Client: The target is a plasmid stabilization protein from Aquimarina, and my binder is a nanobody. What is the site like?

Target sequence: MVLKTALQFAKDFKSIKDVSLRHKVKHVLESLKTAKSVNDVPHFKKINGNDKAYKMGIGFYYLVGIITSEQEITLMRLLHRDQVLQVIKNT

Starting nanobody: EVQLLESGGGLVQPGGSLRLSCAASGRISSDDIMAWFRQAPGKERELVSEIASFGDTRYADSVKGRFTISRDNSKNTLYLQMNSLKPEDTAVYYCNAFVVEGLRGIFYWGQGTLVTVSS

Predicted complex (target, then binder):
Amino acid sequence: MVLKTALQFAKDFKSIKDVSLRHKVKHVLESLKTAKSVNDVPHFKKINGNDKAYKMGIGFYYLVGIITSEQEITLMRLLHRDQVLQVIKNT
Amino acid sequence: EVQLLESGGGLVQPGGSLRLSCAASGRISSDDIMAWFRQAPGKERELVSEIASFGDTRYADSVKGRFTISRDNSKNTLYLQMNSLKPEDTAVYYCNAFVVEGLRGIFYWGQGTLVTVSS
Repeated sequence: MVLKTALQFAKDFKSIKDVSLRHKVKHVLESLKTAKSVNDVPHFKKINGNDKAYKMGIGFYYLVGIITSEQEITLMRLLHRDQVLQVIKNT
Repeated sequence: EVQLLESGGGLVQPGGSLRLSCAASGRISSDDIMAWFRQAPGKERELVSEIASFGDTRYADSVKGRFTISRDNSKNTLYLQMNSLKPEDTAVYYCNAFVVEGLRGIFYWGQGTLVTVSS
């Protein structure tokens, strides 16, 4: 798949100090690049209430992405569990 | 939509061991965060341990080195191995799951299982 990153995702990723977590995120990004579709990536799940949004748990964080075309995903956010709850409540 | 059923509580002497289990049913996955909380009489419910995706764990300082959280995703079961038990560990232990459903983060709770550590 074609992998793009939003500016906010890059800021989110840069703010993570945990080396092990950063390593796990990088491995997930590589899996997305080599996958034929989002459905081929383990644990990457559609978010109900949005037909293009997907999430994946990585440690205590969630990776949030948008399918922008059939073979293209844009990574939007990398959020702590508490931030995911805030985002859901504010929408 | 998620049900959590704890078991394995009981009476044990100081220095003893117990293993708690939590059977989860419904829409739960390996990327959901699971945890053990406890509530002693007259105290607020407190986090004991949690386990997240990729096996990342956290422990309360009071239980580090004595308690081990684990989960078996094939059985949808959460465990807490409690060693070197102290009277201060006496509490009702609750299983907890944090699940993102649609645009909501939802906490699910079990009924609790009593652990009594007494000589």

Consultant: The site spans helices, strands and loops. The target's Lys24, Lys55 and Arg81 form salt bridges with the binder's Asp56, Asp31 and Glu50, respectively, while target Phe60 and Tyr62 offer rings to pack against. These structures and all the effects on binding, however reasonable, are computed rather than measured.

Client: What happens with leucine in place of the binder's Gly105, in CDR3?

Consultant: It is expected to hurt. The glycine only grazes target Leu85 and Ile88, and with leucine no reliable binding pose emerges. A bulky side chain may not fit there.

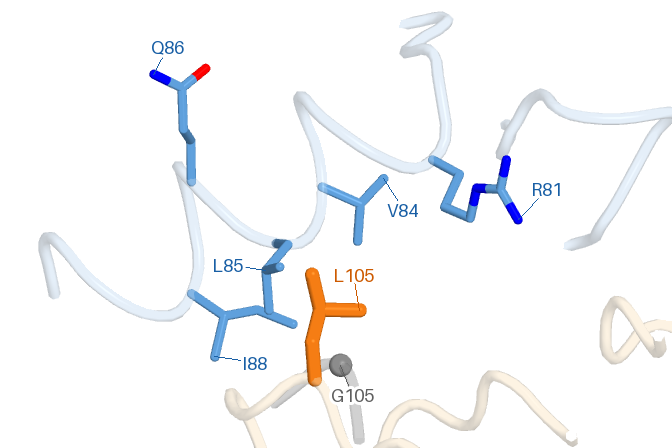
Leucine (orange) in place of Gly105 (gray), overlaid on the earlier pose near target Leu85 and Ile88 (blue). In every panel, a dashed line is a polar contact in that particular model; some don't hold up in repeat predictions, and the text doesn't count them.

Client: And glutamine in place of Asp56, in CDR2, with serine in place of Gly105?

Consultant: The pair is predicted to be damaging. Asp56 pairs with target Lys24 and rests against Gly59 and Phe60. The variant cannot be placed confidently; losing the charge is a plausible cause, though neither mutation is isolated.

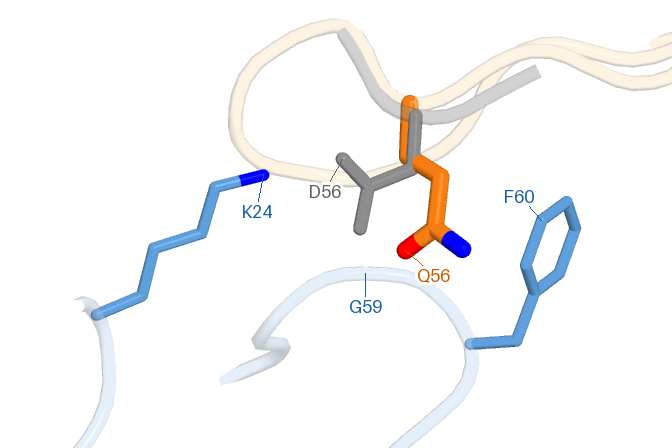
Glutamine in place of Asp56, with target Lys24, Gly59 and Phe60.

Client: What about tyrosine in place of Ile33, in CDR1?

Consultant: That is expected to hurt. Isoleucine lies against target Phe60 and Arg81, where a larger ring may be crowded, but there is no dependable pose to confirm it.

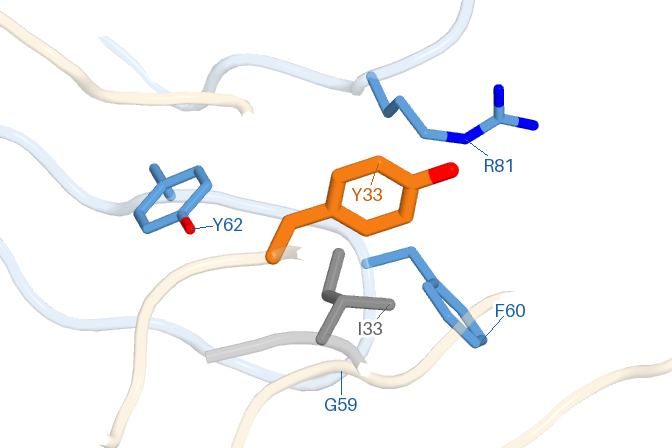
Tyrosine in place of Ile33, with target Phe60, Tyr62 and Arg81.

Client: Tryptophan in place of Phe54 and methionine in place of Arg58, both in CDR2?

Consultant: Together they are predicted to be damaging. Phe54 contacts target Lys24, Val28 and Met56, while Arg58 lies on target Phe60, near the like charge of Arg81. Methionine would remove that repulsion, yet the variant has no convincing pose, and either mutation could be responsible.

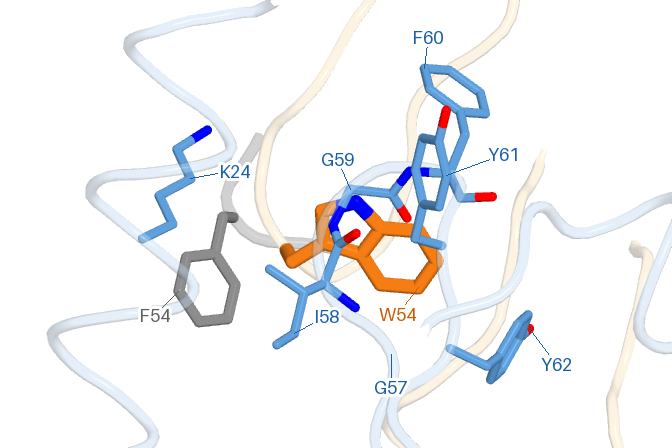
Tryptophan in place of Phe54, overlaid on the earlier pose near target Lys24 and Ile58.

Client: How does serine in place of Gly102, in CDR3, fare?

Consultant: It is predicted to be tolerated, without real gain. Glycine brushes target Ile47 and Asn48, and serine adds a hydrogen bond to the Asn48 backbone, perhaps merely replacing one to water. It is not kept.

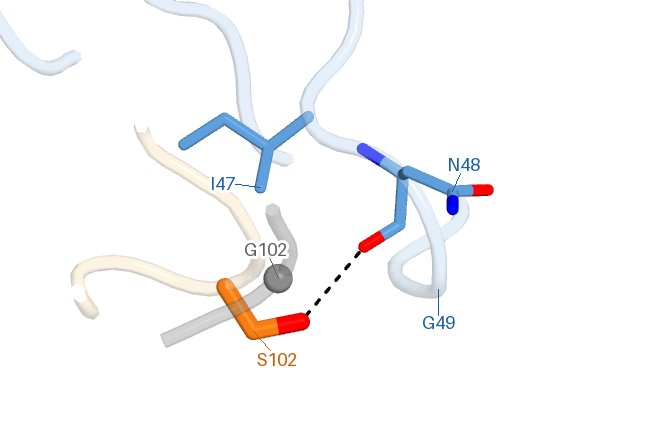
Serine in place of Gly102, with the earlier binder overlaid on the new pose near target Ile47 and Asn48.

Client: And tyrosine in place of Asp32, in CDR1?

Consultant: The expected effect is neutral. Aspartate hardly reaches target Tyr62, and tyrosine finds no steady partner. Elsewhere, binder Phe98 and Phe107 gain contact with target Leu85, and the backbone of binder Val100 bonds to target Lys55, without net benefit. The starting design remains the current lead.

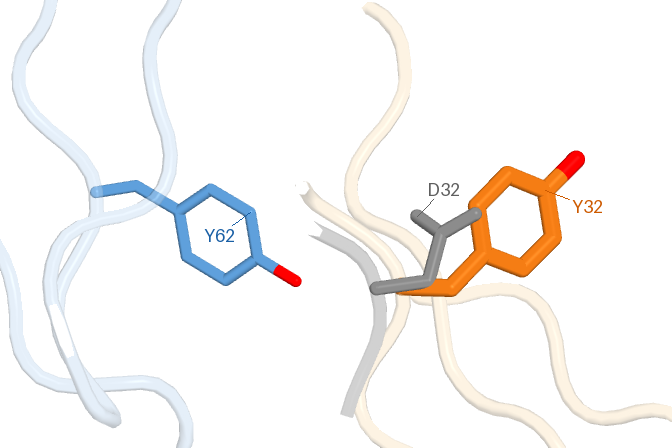
Tyrosine in place of Asp32, with target Tyr62.

Client: What of valine in place of Phe98, in CDR3, with serine in place of Gly105?

Consultant: This variant is expected to hurt binding. Phe98 presses against target Tyr62 and Arg81, whereas Gly105 is peripheral. No trustworthy pose results, possibly because valine is too short to stand in for the ring.

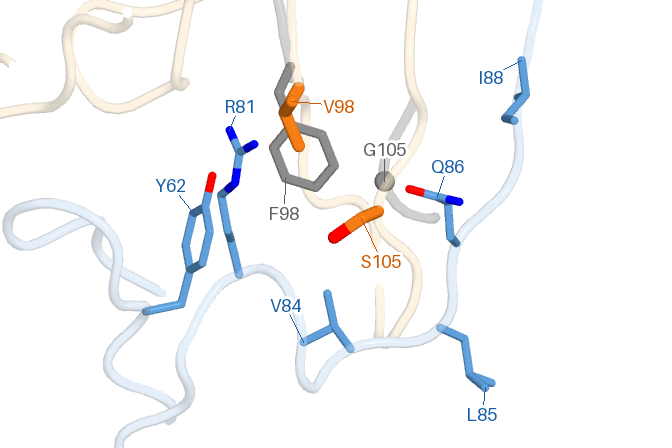
Valine in place of Phe98 and serine in place of Gly105, with target Tyr62, Arg81 and Leu85.

Client: Phenylalanine in place of Ser30, in CDR1?

Consultant: That is predicted to be advantageous. Serine hydrogen-bonds to target His43, and phenylalanine packs against it instead. A broad ring probably gains more there than a small polar group competing with water. This variant becomes the current lead.

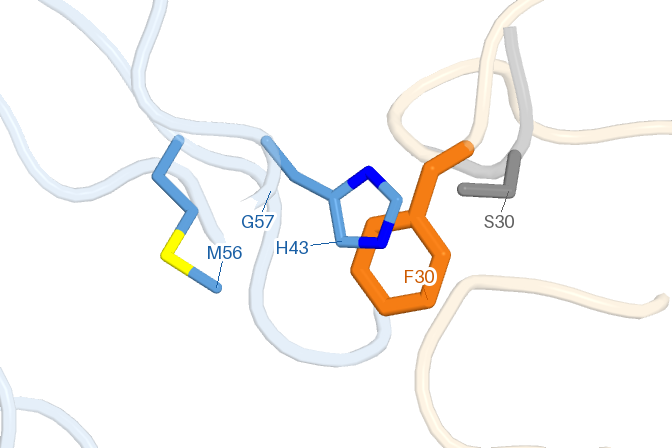
Phenylalanine in place of Ser30, with target His43, Met56 and Gly57.

Client: On that background, what about leucine in place of Phe54 and serine in place of Val100, in CDR3?

Consultant: They are expected to hurt. Leucine keeps target Lys24 and Ile58 but loses Met56. Serine keeps target Tyr62 and trades packing against Lys55 for a hydrogen bond. New backbone hydrogen bonds appear, but binder Asp31 loses its salt bridge and Leu103 leaves target Ile47, so the losses seem to outweigh the gains.

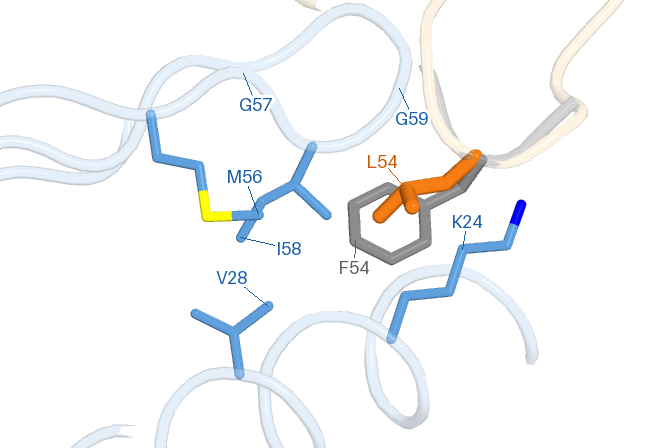
Leucine in place of Phe54, with target Lys24, Met56 and Ile58.

Client: And valine in place of both Gly102 and Gly105?

Consultant: That is predicted to be severely damaging. The first glycine skims target Ile47 and Asn48, the second Leu85. The variant has no reliable pose; branched side chains may restrict the shapes CDR3 can adopt.

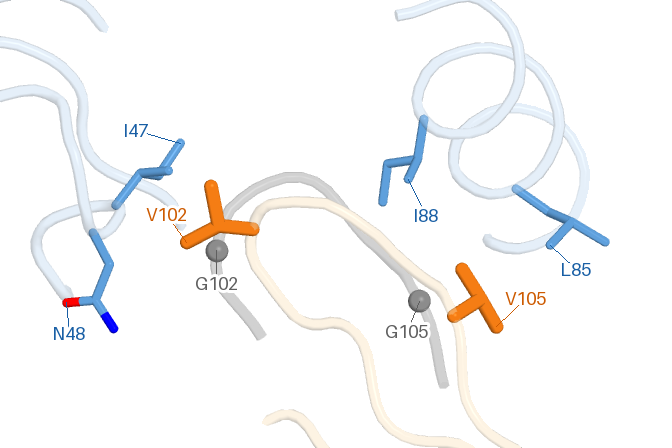
Valine in place of Gly102 and Gly105, with target Ile47, Asn48, Leu85 and Ile88.

Client: Tyrosine in place of Phe30, with lysine in place of Ala52, in CDR2?

Consultant: The combination is expected to hurt greatly. Phe30 rests on target His43, and Ala52 tucks against target Gly59 and Phe60. A long, positive lysine seems ill suited to this positively charged site, but without a credible pose or separate variants, the blame is uncertain.

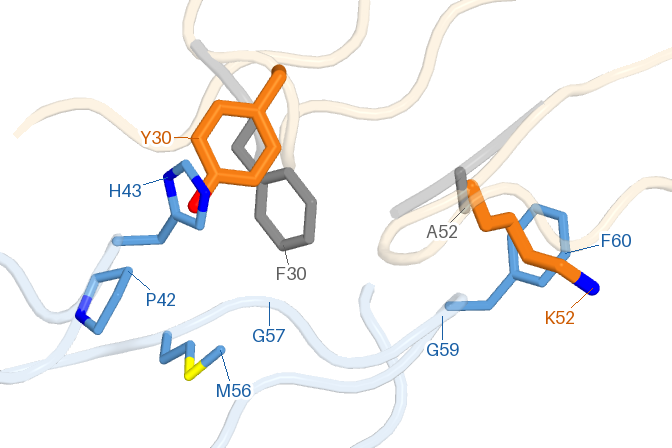
Tyrosine in place of Phe30 and lysine in place of Ala52, overlaid on the earlier pose near target His43, Gly59 and Phe60.

Client: What about valine in place of Ala52 and serine in place of Leu103, in CDR3?

Consultant: Heavy damage is predicted, and the binder's placement becomes uncertain. Valine may crowd target Gly59 and Phe60, while serine would likely give up leucine's nonpolar contact with target Ile47 and Ile88.

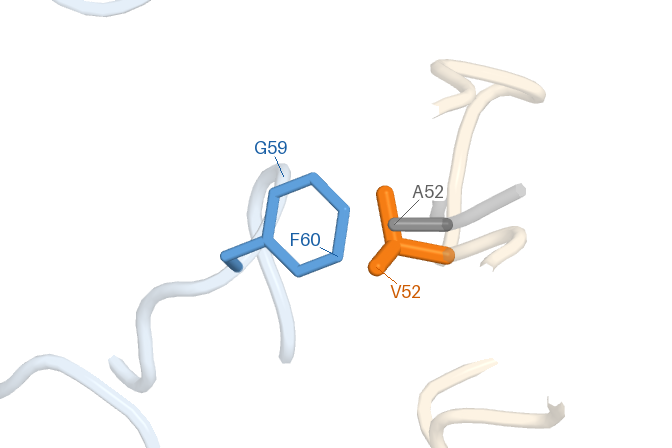
Valine in place of Ala52, with target Gly59 and Phe60.

Client: And valine in place of Phe98 by itself?

Consultant: Alone, it is expected to hurt badly. No firm pose remains, which suggests that the ring's packing against target Tyr62 and Arg81 is central to the interface.

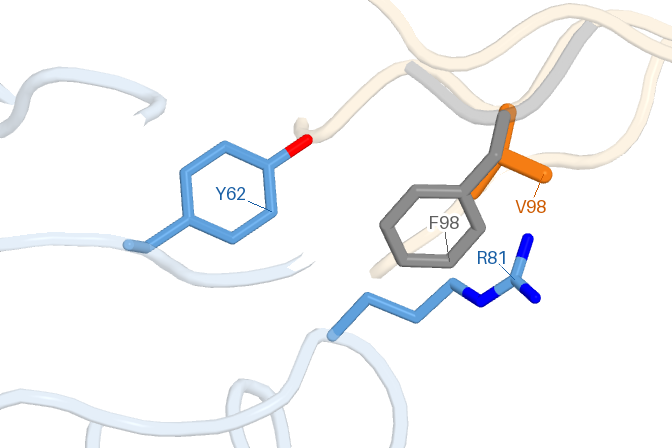
Valine in place of Phe98, overlaid on the earlier pose near target Tyr62 and Arg81.

Client: Leucine in place of Met34, in CDR1, with tyrosine in place of Val100?

Consultant: These are expected to help. Position 34 has no steady target contact before or after. Tyrosine retains valine's packing against target Lys55 and Tyr62, reaches Val84, and bonds to Lys55 through its backbone, although binder Leu103 loses target Ile47. The longer reach may matter, but the two effects cannot be separated. Both mutations join Phe30 in the current lead.

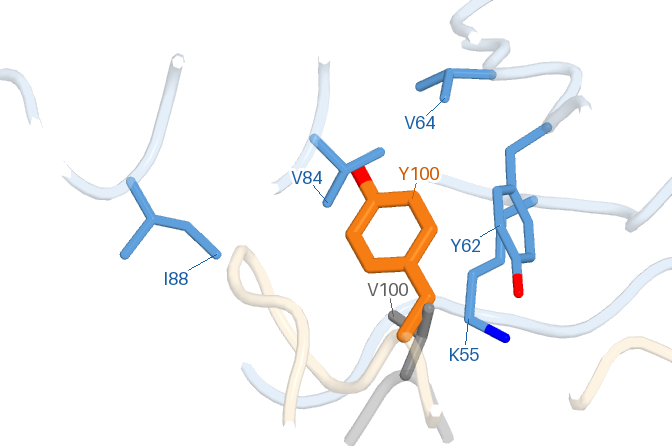
Tyrosine in place of Val100, with target Lys55, Tyr62 and Val84.

Client: How about lysine in place of Arg58?

Consultant: It is predicted to be tolerated, though no better. Either residue lies on target Phe60 and holds a positive charge near Arg81. The pose shifts, with CDR3 gaining contacts while binder Asp31 and Ser53 lose some. Arginine stays.

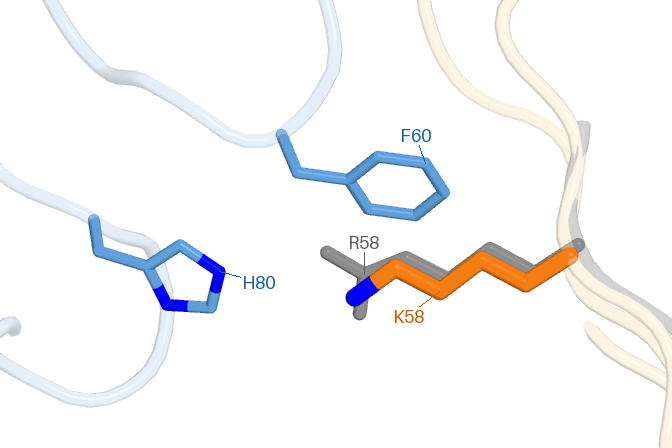
Lysine in place of Arg58, with target Phe60 and His80.

Client: Methionine in place of Asp31, in CDR1?

Consultant: This mutation is predicted to be highly damaging. Methionine packs against target Lys45, Lys55, Met56 and Gly57, but the salt bridge to Lys55 and the backbone hydrogen bond to Tyr62 disappear. Binder Phe98 and Tyr100 also lose contacts. Nonpolar bulk appears a poor substitute for this charge.

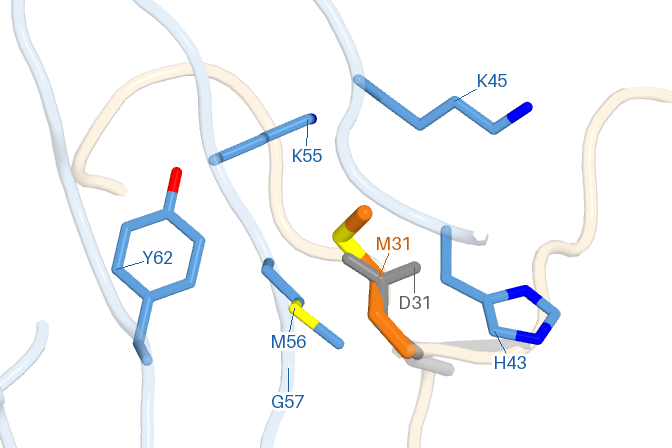
Methionine in place of Asp31, with target Lys45, Lys55 and Tyr62.

Client: And isoleucine in place of Phe98?

Consultant: It is expected to hurt severely. In the current lead, the ring touches target Tyr62, Arg81, Val84 and Leu85. Isoleucine, like valine, yields no dependable pose, so being hydrophobic is apparently not enough without the ring's size or flatness.

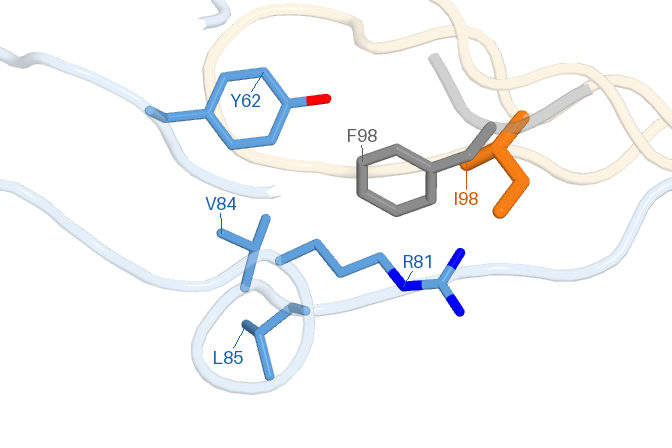
Isoleucine in place of Phe98, with target Tyr62, Arg81, Val84 and Leu85.

Client: What about alanine in place of Phe30 with leucine in place of Phe54?

Consultant: The pair is predicted to be very damaging. Alanine no longer holds target His43, and leucine keeps target Ile58 but loses Lys24 and Met56. Binder Asp31 and Asp56 lose packing too. Shrinking both rings probably leaves too little surface in contact.

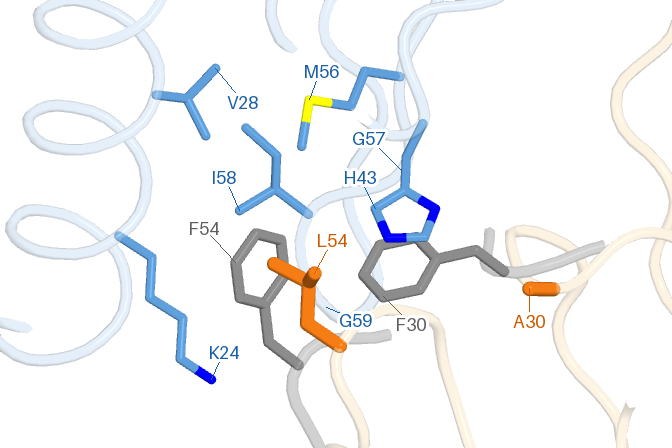
Alanine in place of Phe30 and leucine in place of Phe54, with target Lys24, His43, Met56 and Ile58.

Client: Serine in place of Gly105 with tyrosine in place of Phe107, in CDR3?

Consultant: Together they are predicted to be advantageous. Serine, like glycine, only grazes target Val84 and Ile88, and tyrosine lies against target Leu85 as phenylalanine does. Binder Arg104 loses contact with target Ile88. The contacts do not explain the gain, but both mutations are kept.

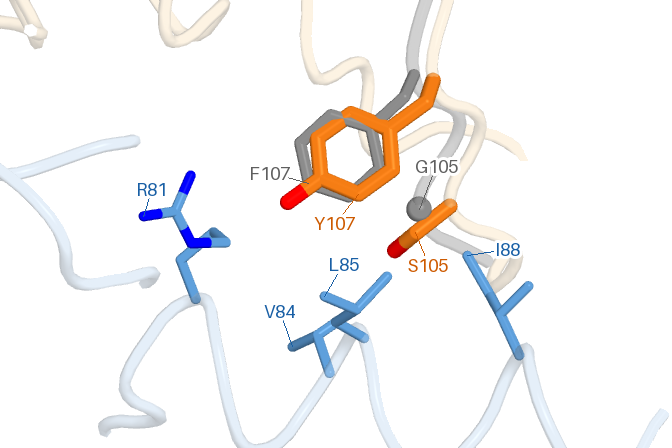
Serine in place of Gly105 and tyrosine in place of Phe107, with target Val84, Leu85 and Ile88.

Client: Which design is best overall?

Consultant: That variant, carrying Phe30, Leu34, Tyr100, Ser105 and Tyr107. It is predicted to be far better than the start, and its interface is modelled with confidence.

Final sequence: EVQLLESGGGLVQPGGSLRLSCAASGRISFDDILAWFRQAPGKERELVSEIASFGDTRYADSVKGRFTISRDNSKNTLYLQMNSLKPEDTAVYYCNAFVYEGLRSIYYWGQGTLVTVSS

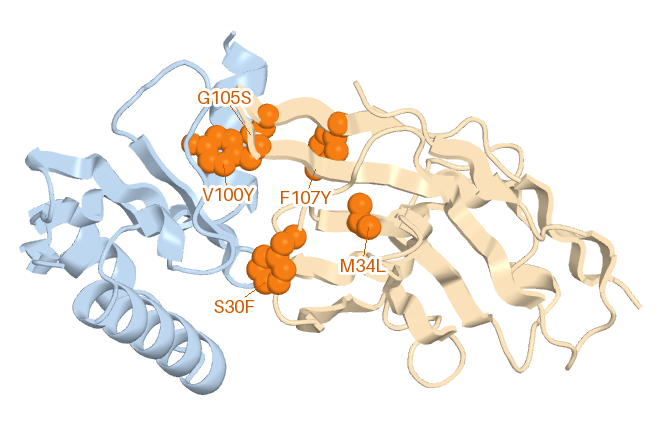
The final complex, with the target pale blue, the binder pale orange and side chains that differ from the start as orange spheres.

Client: So what does this target want from a binder?

Consultant: The predictions favor acidic residues facing its positive charges. The clearest case is binder Asp31 with target Lys55; Asp56 and Glu50 make similar pairs with target Lys24 and Arg81. They also favor aromatic rings, especially binder Phe98 against target Tyr62 and Arg81, and binder Phe30 against target His43. The binder's Phe54, Tyr100 and Tyr107 fit that pattern, though their evidence comes only from paired mutations.

Close to target Gly59 and Phe60, the predictions favor keeping the binder's small Ala52, its Ile33, and Ser53, which hydrogen-bonds to the target backbone. Glycine or serine appears to suit binder positions 102 and 105. They argue against adding bulk at 33, 52 or 105, removing the charge at 31, and trading the interface rings for smaller aliphatic side chains.